# Editing a minibinder against ribosomal protein mL49

The target is large ribosomal subunit protein mL49 from Mucoromycotina.

Target sequence: MLRSLTLLARRSYTTANNAPSYFVSRTSNNGIPVYTDFKNGGTQHLTIIRRIEGDAEALKNEIVALFPDAPSNFARVNPVNNHIILKGIHMNEIKEWLIQKGF

Starting binder sequence: DEELENLMDQLDDEFEEIDDADIASIISIADRLGDNFMYLVRRGRVGARRARRLFRRLARRFLRRARRRGLARLARRILRRLQRRLQRVLARQ

Here is the predicted structure of the unmutated complex.
């Protein structure tokens, strides 16, 4: 129910003919759920996007387009939890981009 | 301190999405946030006094969330392990 109402509100932010097939929910603290993980003793840096409903692959593809020089294994969707995992530290850029998209 | 605030937000967010009895997820959260914390201490070359103060802030929040789920004993055991990891990180500086 709430997700459907939010999708309708999002149409007023993105244009009439570009309705997204996904939605990113904010946390209960009204924060955008993008985080950095430091794995393998800090030698591997990841950016994680959580709380994605709908087509996470579509969202991933839009994000990948922001990084035209990125390698082919830059991003993936974990199908178990529907999270997007990016290589590198991109938390602030992704948060700002999501805000600009209306989330 | 911005990075610490982000760890706090992540901790809150991840606890909101797990079931009350999901011990494995609580352990996984602690391990990931612990790894992130230890990395930030090493990268920033944080001195022992400050690192212990920051660890206590994160630990209190983790314990509060776990206590609300009836898992205070588990949380304290995890935190003792993480404290030992912190001592090893500080000793290598």
């Amino acid at each position: 129910m709430l997700r459907s109402l939010t999708l309708l509100a999002r149409r007023s932010y993105t244009t009439a003919n570009n309705a997204p097939s996904y939605f990113v929910s904010r946390t209960s603290n009204n924060g955008i759920p993008v985080y950095t993980d430091f794995k393998n003793g800090g030698t591997q840096h990841l950016t994680i996007i959580r709380r994605i409903e709908g087509d996470a692959e579509a969202l991933k593809n839009e994000i990948v387009a922001l990084f035209p020089d990125a390698p082919s294994n830059f991003a993936r969707v974990n199908p178990v939890n529907n999270h997007i995992i990016l290589k590198g530290i991109h938390m602030n850029e992704i948060k700002e981009w999501l805000i600009q998209k209306g989330f | 301190d911005e990075e610490l605030e982000n760890l706090m937000d992540q901790l809150d967010d991840e606890f909101e999405e797990i079931d009350d009895a999901d011990i494995a997820s609580i352990i996984s959260i602690a391990d990931r946030l612990g790894d992130n914390f230890m990395y930030l201490v090493r990268r920033g070359r944080v001195g022992a006094r400050r690192a212990r103060r920051l660890f206590r802030r994160l630990a209190r929040r983790f314990l509060r969330r776990a206590r609300r789920r009836g898992l205070a004993r588990l949380a304290r055991r995890i935190l003792r392990r993480l404290q030992r990891r912190l001592q090893r990180v500080l000793a290598r500086q």

All structures and binding effects described here are predicted by computation, not measured in a laboratory.

## Round 1: What follows from methionine in place of both Gln10 and Asn36, and isoleucine in place of Tyr39?

Prediction: Binding is weaker than for the starting binder, our first baseline. Originally, Gln10 rests against target Tyr35, while Asn36 hydrogen-bonds to target Asp37 and Tyr39 to target His45. The variant cannot be placed reliably, but its nonpolar replacements presumably forfeit those bonds.

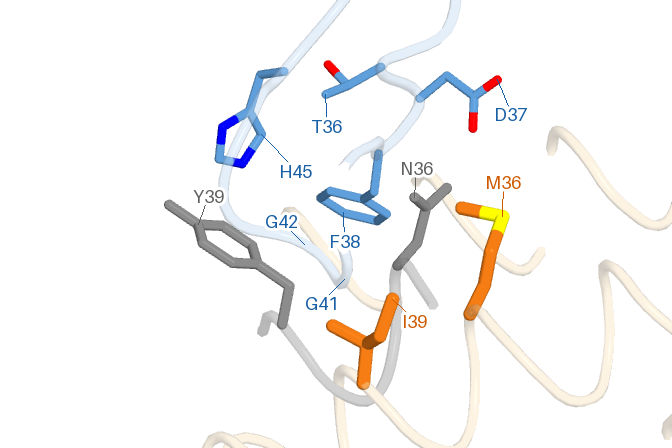
Isoleucine in place of Tyr39 and methionine in place of Asn36, with old side chains gray, new ones orange, and target residues, including Asp37, Phe38 and His45, blue. These views use one predicted model apiece and draw its polar contacts as dashes; the text goes by what most predictions agree on, which may be fewer bonds.

## Round 2: What does tyrosine in place of Glu16 do?

Prediction: Binding is greatly reduced. Glu16 hydrogen-bonds to target Ser28 and forms a salt bridge with target Arg51. Tyrosine's position is uncertain, but losing the negative charge is a plausible cause.

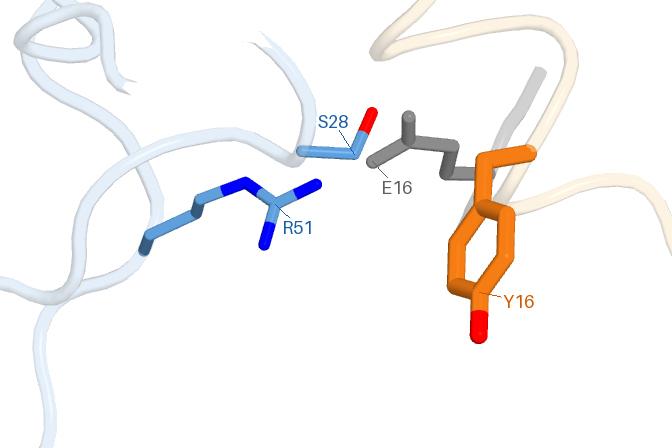
Tyrosine in place of Glu16, beside target Ser28 and Arg51.

## Round 3: How does tyrosine in place of Asp13 fare?

Prediction: The edit is highly damaging. From the binder's first helix, Asp13 touches target Thr27, hydrogen-bonds to target Tyr35 and pairs with target Arg50 and Arg51. No dependable arrangement emerges, so either added bulk or lost charge could be responsible.

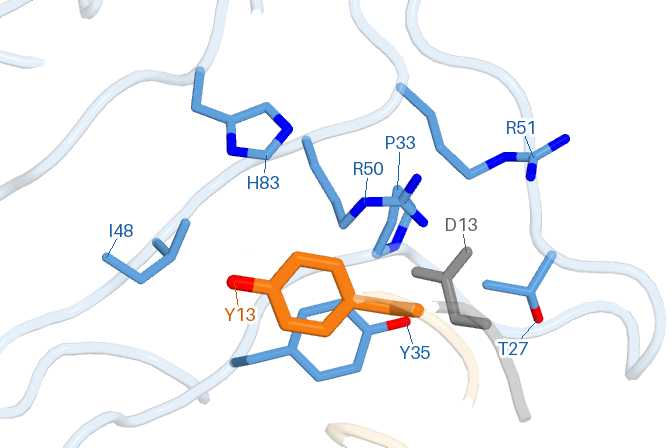
Tyrosine in place of Asp13, among target Tyr35, Arg50 and Arg51.

## Round 4: And serine in place of Asp13?

Prediction: Binding is again far weaker. This complex is also uncertain, but small and large neutral replacements both fare badly, suggesting that the target's arginines need the negative charge.

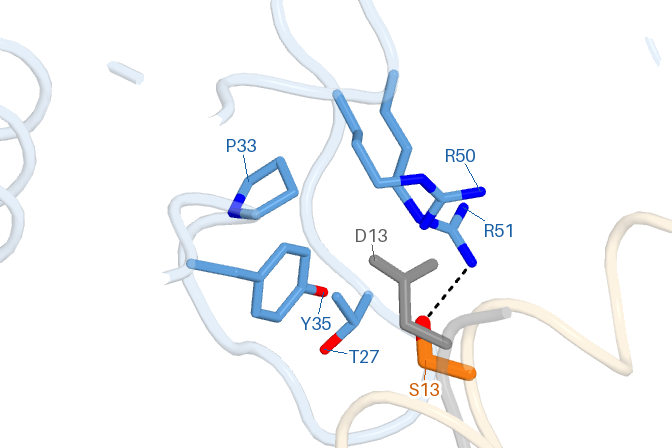
Serine in place of Asp13, near target Tyr35, Arg50 and Arg51.

## Round 5: What about phenylalanine in place of Asn6, glutamate in place of Gln10 and tyrosine in place of Asp12?

Prediction: Together they strongly destabilize the complex. In the baseline, Asn6 lies against target Met91, Gln10 meets target Tyr35 and Asp12 grazes target Asn29. The new contacts are unresolved, and no single edit can be blamed.

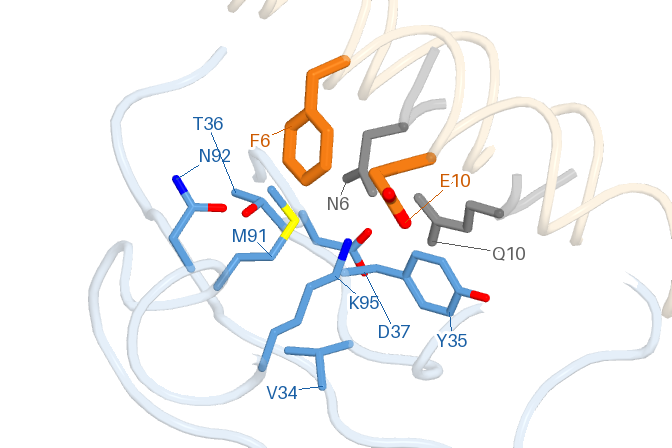
Glutamate in place of Gln10 and phenylalanine in place of Asn6, overlaid on the baseline pose near target Tyr35 and Met91.

## Round 6: What comes of arginine in place of Glu2, valine in place of Gln10 and aspartate in place of Glu17?

Prediction: Binding is reduced. Before the edits, Glu2 skims target Asn92, Gln10 contacts target Tyr35, and Glu17 bridges to target Arg50 and Arg51. The shorter aspartate may reach less well, though there is no trustworthy model to check.

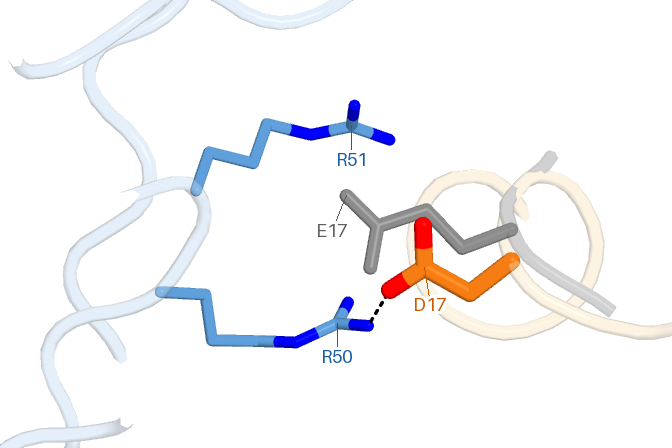
Aspartate in place of Glu17, beside target Arg50 and Arg51.

## Round 7: What does serine in place of Gly47 do?

Prediction: Binding is improved, and this becomes the baseline. Neither residue at this loop position keeps contact with the target, but binder Arg32 gains a salt bridge to target Asp37. Serine is less flexible than glycine and may help by steadying the loop.

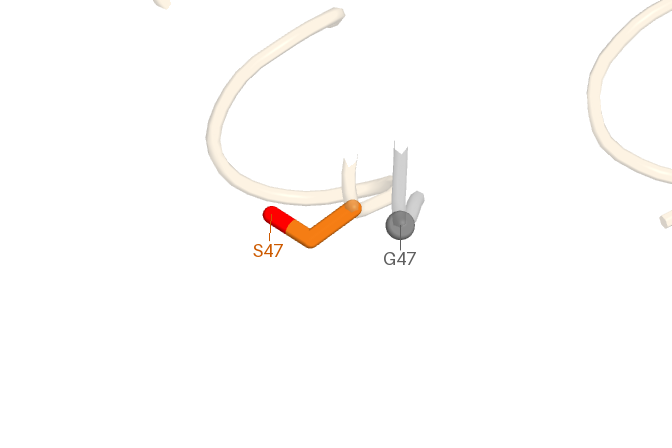
Serine in place of Gly47, with the old binder overlaid on the new pose.

## Round 8: What about valine in place of Ile18, asparagine in place of Leu33 and glutamine in place of Leu82?

Prediction: Binding is essentially unchanged, and the edits are not kept. None of these positions steadily engages the target, before or after. Binder Asn36 adds a hydrogen bond to the backbone of target Thr36, without evident net benefit.

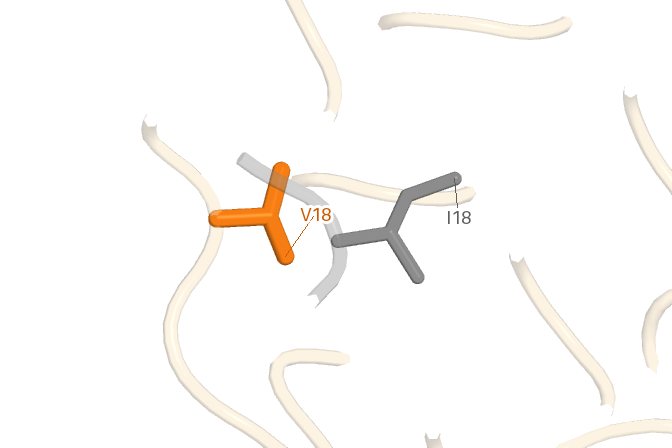
Valine in place of Ile18.

## Round 9: What follows from methionine in place of Glu3, threonine in place of Glu17 and lysine in place of Ile23?

Prediction: These edits strengthen binding, and all three enter the baseline. Thr17 hydrogen-bonds to target Arg50, replacing a salt bridge, while the other two positions make no lasting contact.

The backbone of binder Asp13 now also bonds to that arginine, and binder Asn36 bonds to the backbone of target Thr36. Meanwhile, binder Glu14 loses its packing against target Arg50, and binder Arg32 its salt bridge. The new bonds may outweigh these losses, but the credit belongs to the set.

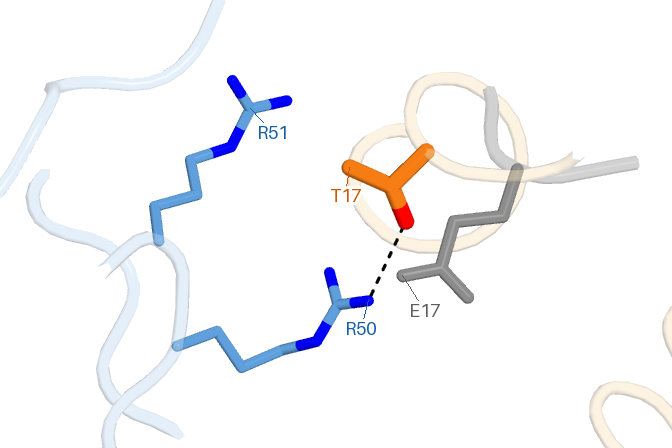
Threonine in place of Glu17, beside target Arg50 and Arg51.

## Round 10: What comes of glycine in place of Asp20, valine in place of Ile29 and serine in place of Arg43?

Prediction: Binding is much weaker. Only Arg43 reaches the target, lightly at His45, and serine loses that touch. Binder Leu40 also leaves target Phe38, perhaps because the edits shift the second helix.

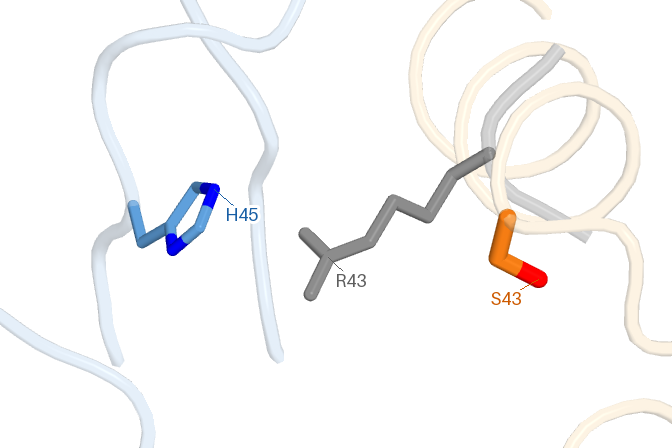
Serine in place of Arg43, near target His45.

## Round 11: How does glutamate in place of Gln10 fare alone?

Prediction: It greatly weakens binding. Glutamate still leans on target Tyr35 but loses the hydrogen bond that Gln10 makes to target Asp37 in this baseline. An amide can donate that bond, whereas a carboxylate cannot and probably repels the aspartate. Binder Glu14 gains a salt bridge to target Arg50, while binder Asp13 loses its backbone bond there.

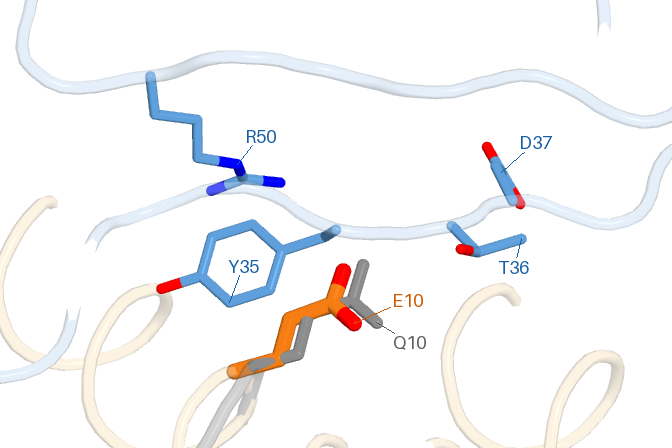
Glutamate in place of Gln10, beside target Tyr35 and Asp37.

## Round 12: What about serine in place of Glu14 and phenylalanine in place of both Tyr39 and Leu40?

Prediction: The combination is very damaging. Lacking a hydroxyl, Phe39 touches target Phe38, His45 and Ile89 but cannot hydrogen-bond to the histidine. Phe40 loses hold of target Phe38, and binder Gln10 and Asn36 stop bonding to target Asp37. New hydrogen bonds, from Ser14 to target Arg50 and from binder Asp9 to target Thr27 and Asn29, apparently cannot compensate.

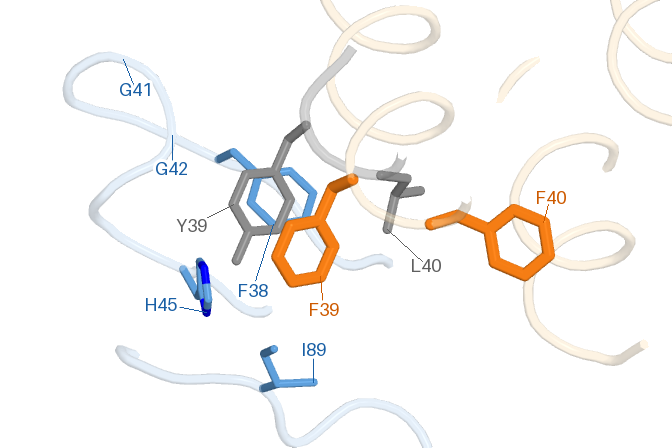
Phenylalanine in place of Tyr39 and Leu40, with target Phe38, His45 and Ile89.

## Round 13: What does phenylalanine in place of Leu40 do alone?

Prediction: Binding is sharply reduced. Leucine nestles against target Phe38, but the larger ring finds no steady contact, suggesting that shape matters as well as hydrophobicity. The bonds from binder Gln10 to target Asp37 and from the binder's Asp13 backbone to target Arg50 also disappear.

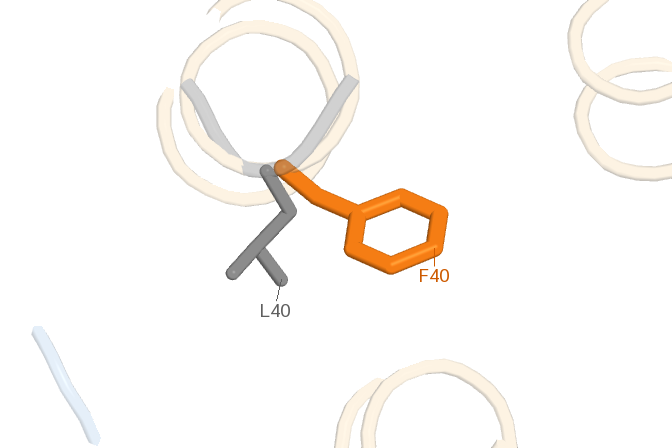
Phenylalanine in place of Leu40, with the old binder overlaid on the new pose.

## Round 14: What follows from glutamate in place of both Thr17 and Asp19, and arginine in place of Val46?

Prediction: Binding is weaker. Glu17 recovers its salt bridge to target Arg50, as does binder Arg32 to target Asp37, while both edited loop positions stay off the interface. The contacts do not explain the decline.

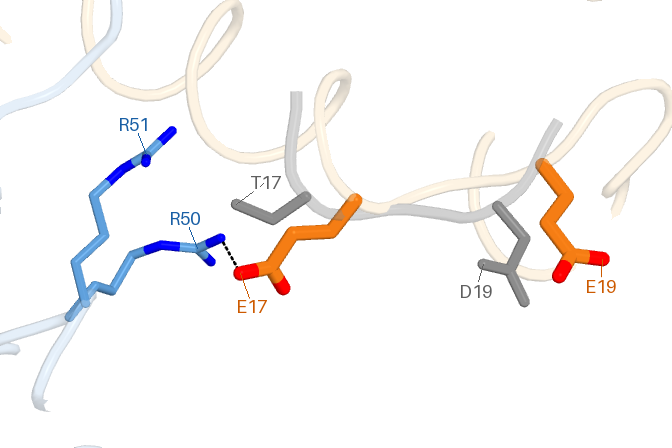
Glutamate in place of Thr17 and Asp19, with target Arg50 and Arg51.

## Round 15: What comes of isoleucine in place of Asp9, tyrosine in place of Asn36 and methionine in place of Leu40?

Prediction: The complex is strongly destabilized. Asp9 only brushes target Tyr35, but Leu40 contacts target Phe38, and Asn36 bonds to the target's Asp37 and its backbone at Thr36 and Phe38. Tyrosine probably cannot reproduce that compact network, although the variant's placement is uncertain and no edit is isolated.

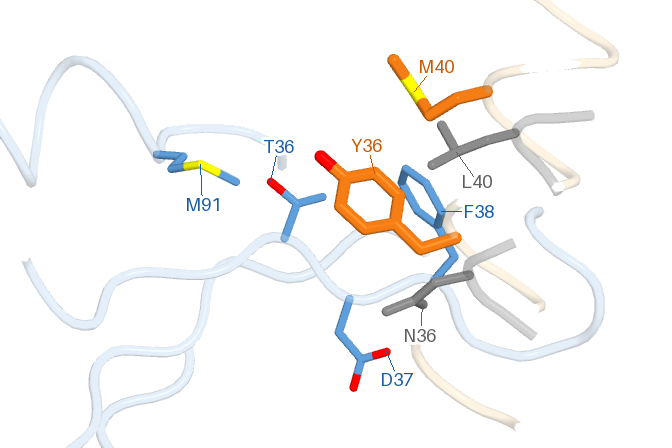
Tyrosine in place of Asn36 and methionine in place of Leu40, near target Thr36, Asp37 and Phe38.

## Round 16: What about serine in place of Asp12, arginine in place of Tyr39 and tyrosine in place of Arg43?

Prediction: Binding is far weaker. Arg39 stays against target Phe38 but loses target Gly42 and His45, and Ser12 no longer grazes target Asn29. Tyr43 reaches target Gly41 and Gly42, and binder Asn6 and Glu16 gain bonds to the target backbone. These gains seem insufficient, given that binder Gln10 and Arg32 also release target Asp37 and binder Asp13 loses its backbone bond.

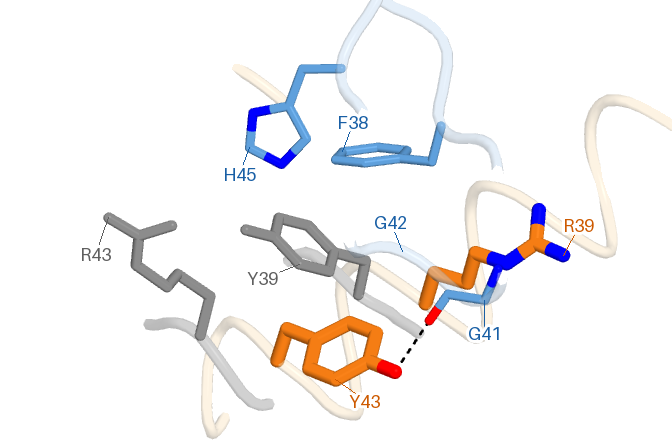
Arginine in place of Tyr39 and tyrosine in place of Arg43, near target Phe38, Gly41, Gly42 and His45.

## Round 17: What follows from phenylalanine in place of both Asp12 and Ile78, and tyrosine in place of Gln83?

Prediction: These edits greatly weaken binding. Phe12 meets target Asn29 more fully, and binder Glu14 and Tyr39 gain packing. However, binder Gln10 and Arg32 again release target Asp37, and binder Asp13 loses its backbone bond. The other two new rings, off the interface in the fourth helix, might disturb the fold.

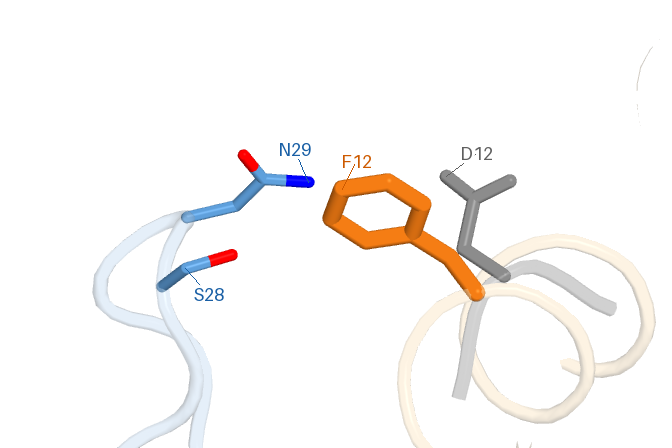
Phenylalanine in place of Asp12, beside target Ser28 and Asn29.

## Round 18: What comes of phenylalanine in place of Leu4, glutamate in place of Asp19 and isoleucine in place of Leu33?

Prediction: The set is advantageous and is carried forward. None of these residues, old or new, holds a steady contact with the target, so the contacts leave the gain unexplained.

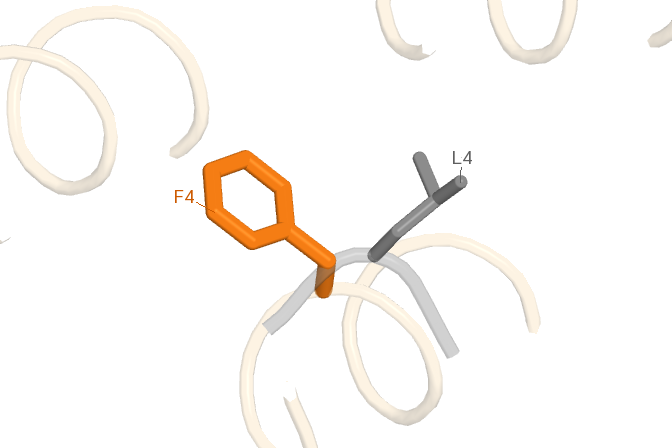
Phenylalanine in place of Leu4.

## What does this target want from a binder?

The best design combines the edits of rounds 7, 9 and 18. Its predicted binding is far stronger than the starting binder's, and its interface is modelled with confidence.

Final sequence: DEMFENLMDQLDDEFETIEDADKASIISIADRIGDNFMYLVRRGRVSARRARRLFRRLARRFLRRARRRGLARLARRILRRLQRRLQRVLARQ

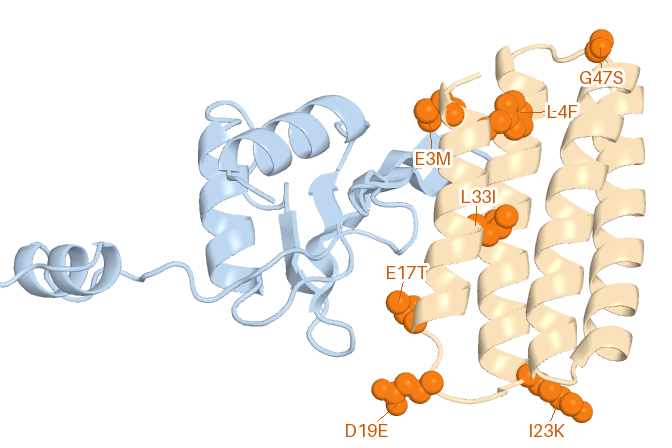
The final complex, with the target pale blue, the binder pale orange and side chains that differ from the start as orange spheres.

On the binder's first helix, the predictions favor acidic Asp13 facing target Arg50 and Arg51, acidic Glu16 facing target Arg51, and the neutral amide of Gln10 bonding to target Asp37. Small, polar Thr17 suits target Arg50, though it is never tested alone. Asn6 rests on target Met91, and in the final model Met3 lies against target Thr36 and Phe38.

On the second helix, they favor a close fit around target Phe38: the amide of Asn36 for backbone hydrogen bonds, aliphatic Leu40 for packing, and Tyr39 for a ring whose hydroxyl reaches target His45.

They argue against removing the charge at binder positions 13 or 16, placing an acid at 10, or putting phenylalanine at 40. Edits away from the interface can improve predicted binding, but new contacts that come at the expense of this central network accompany weaker predicted binding.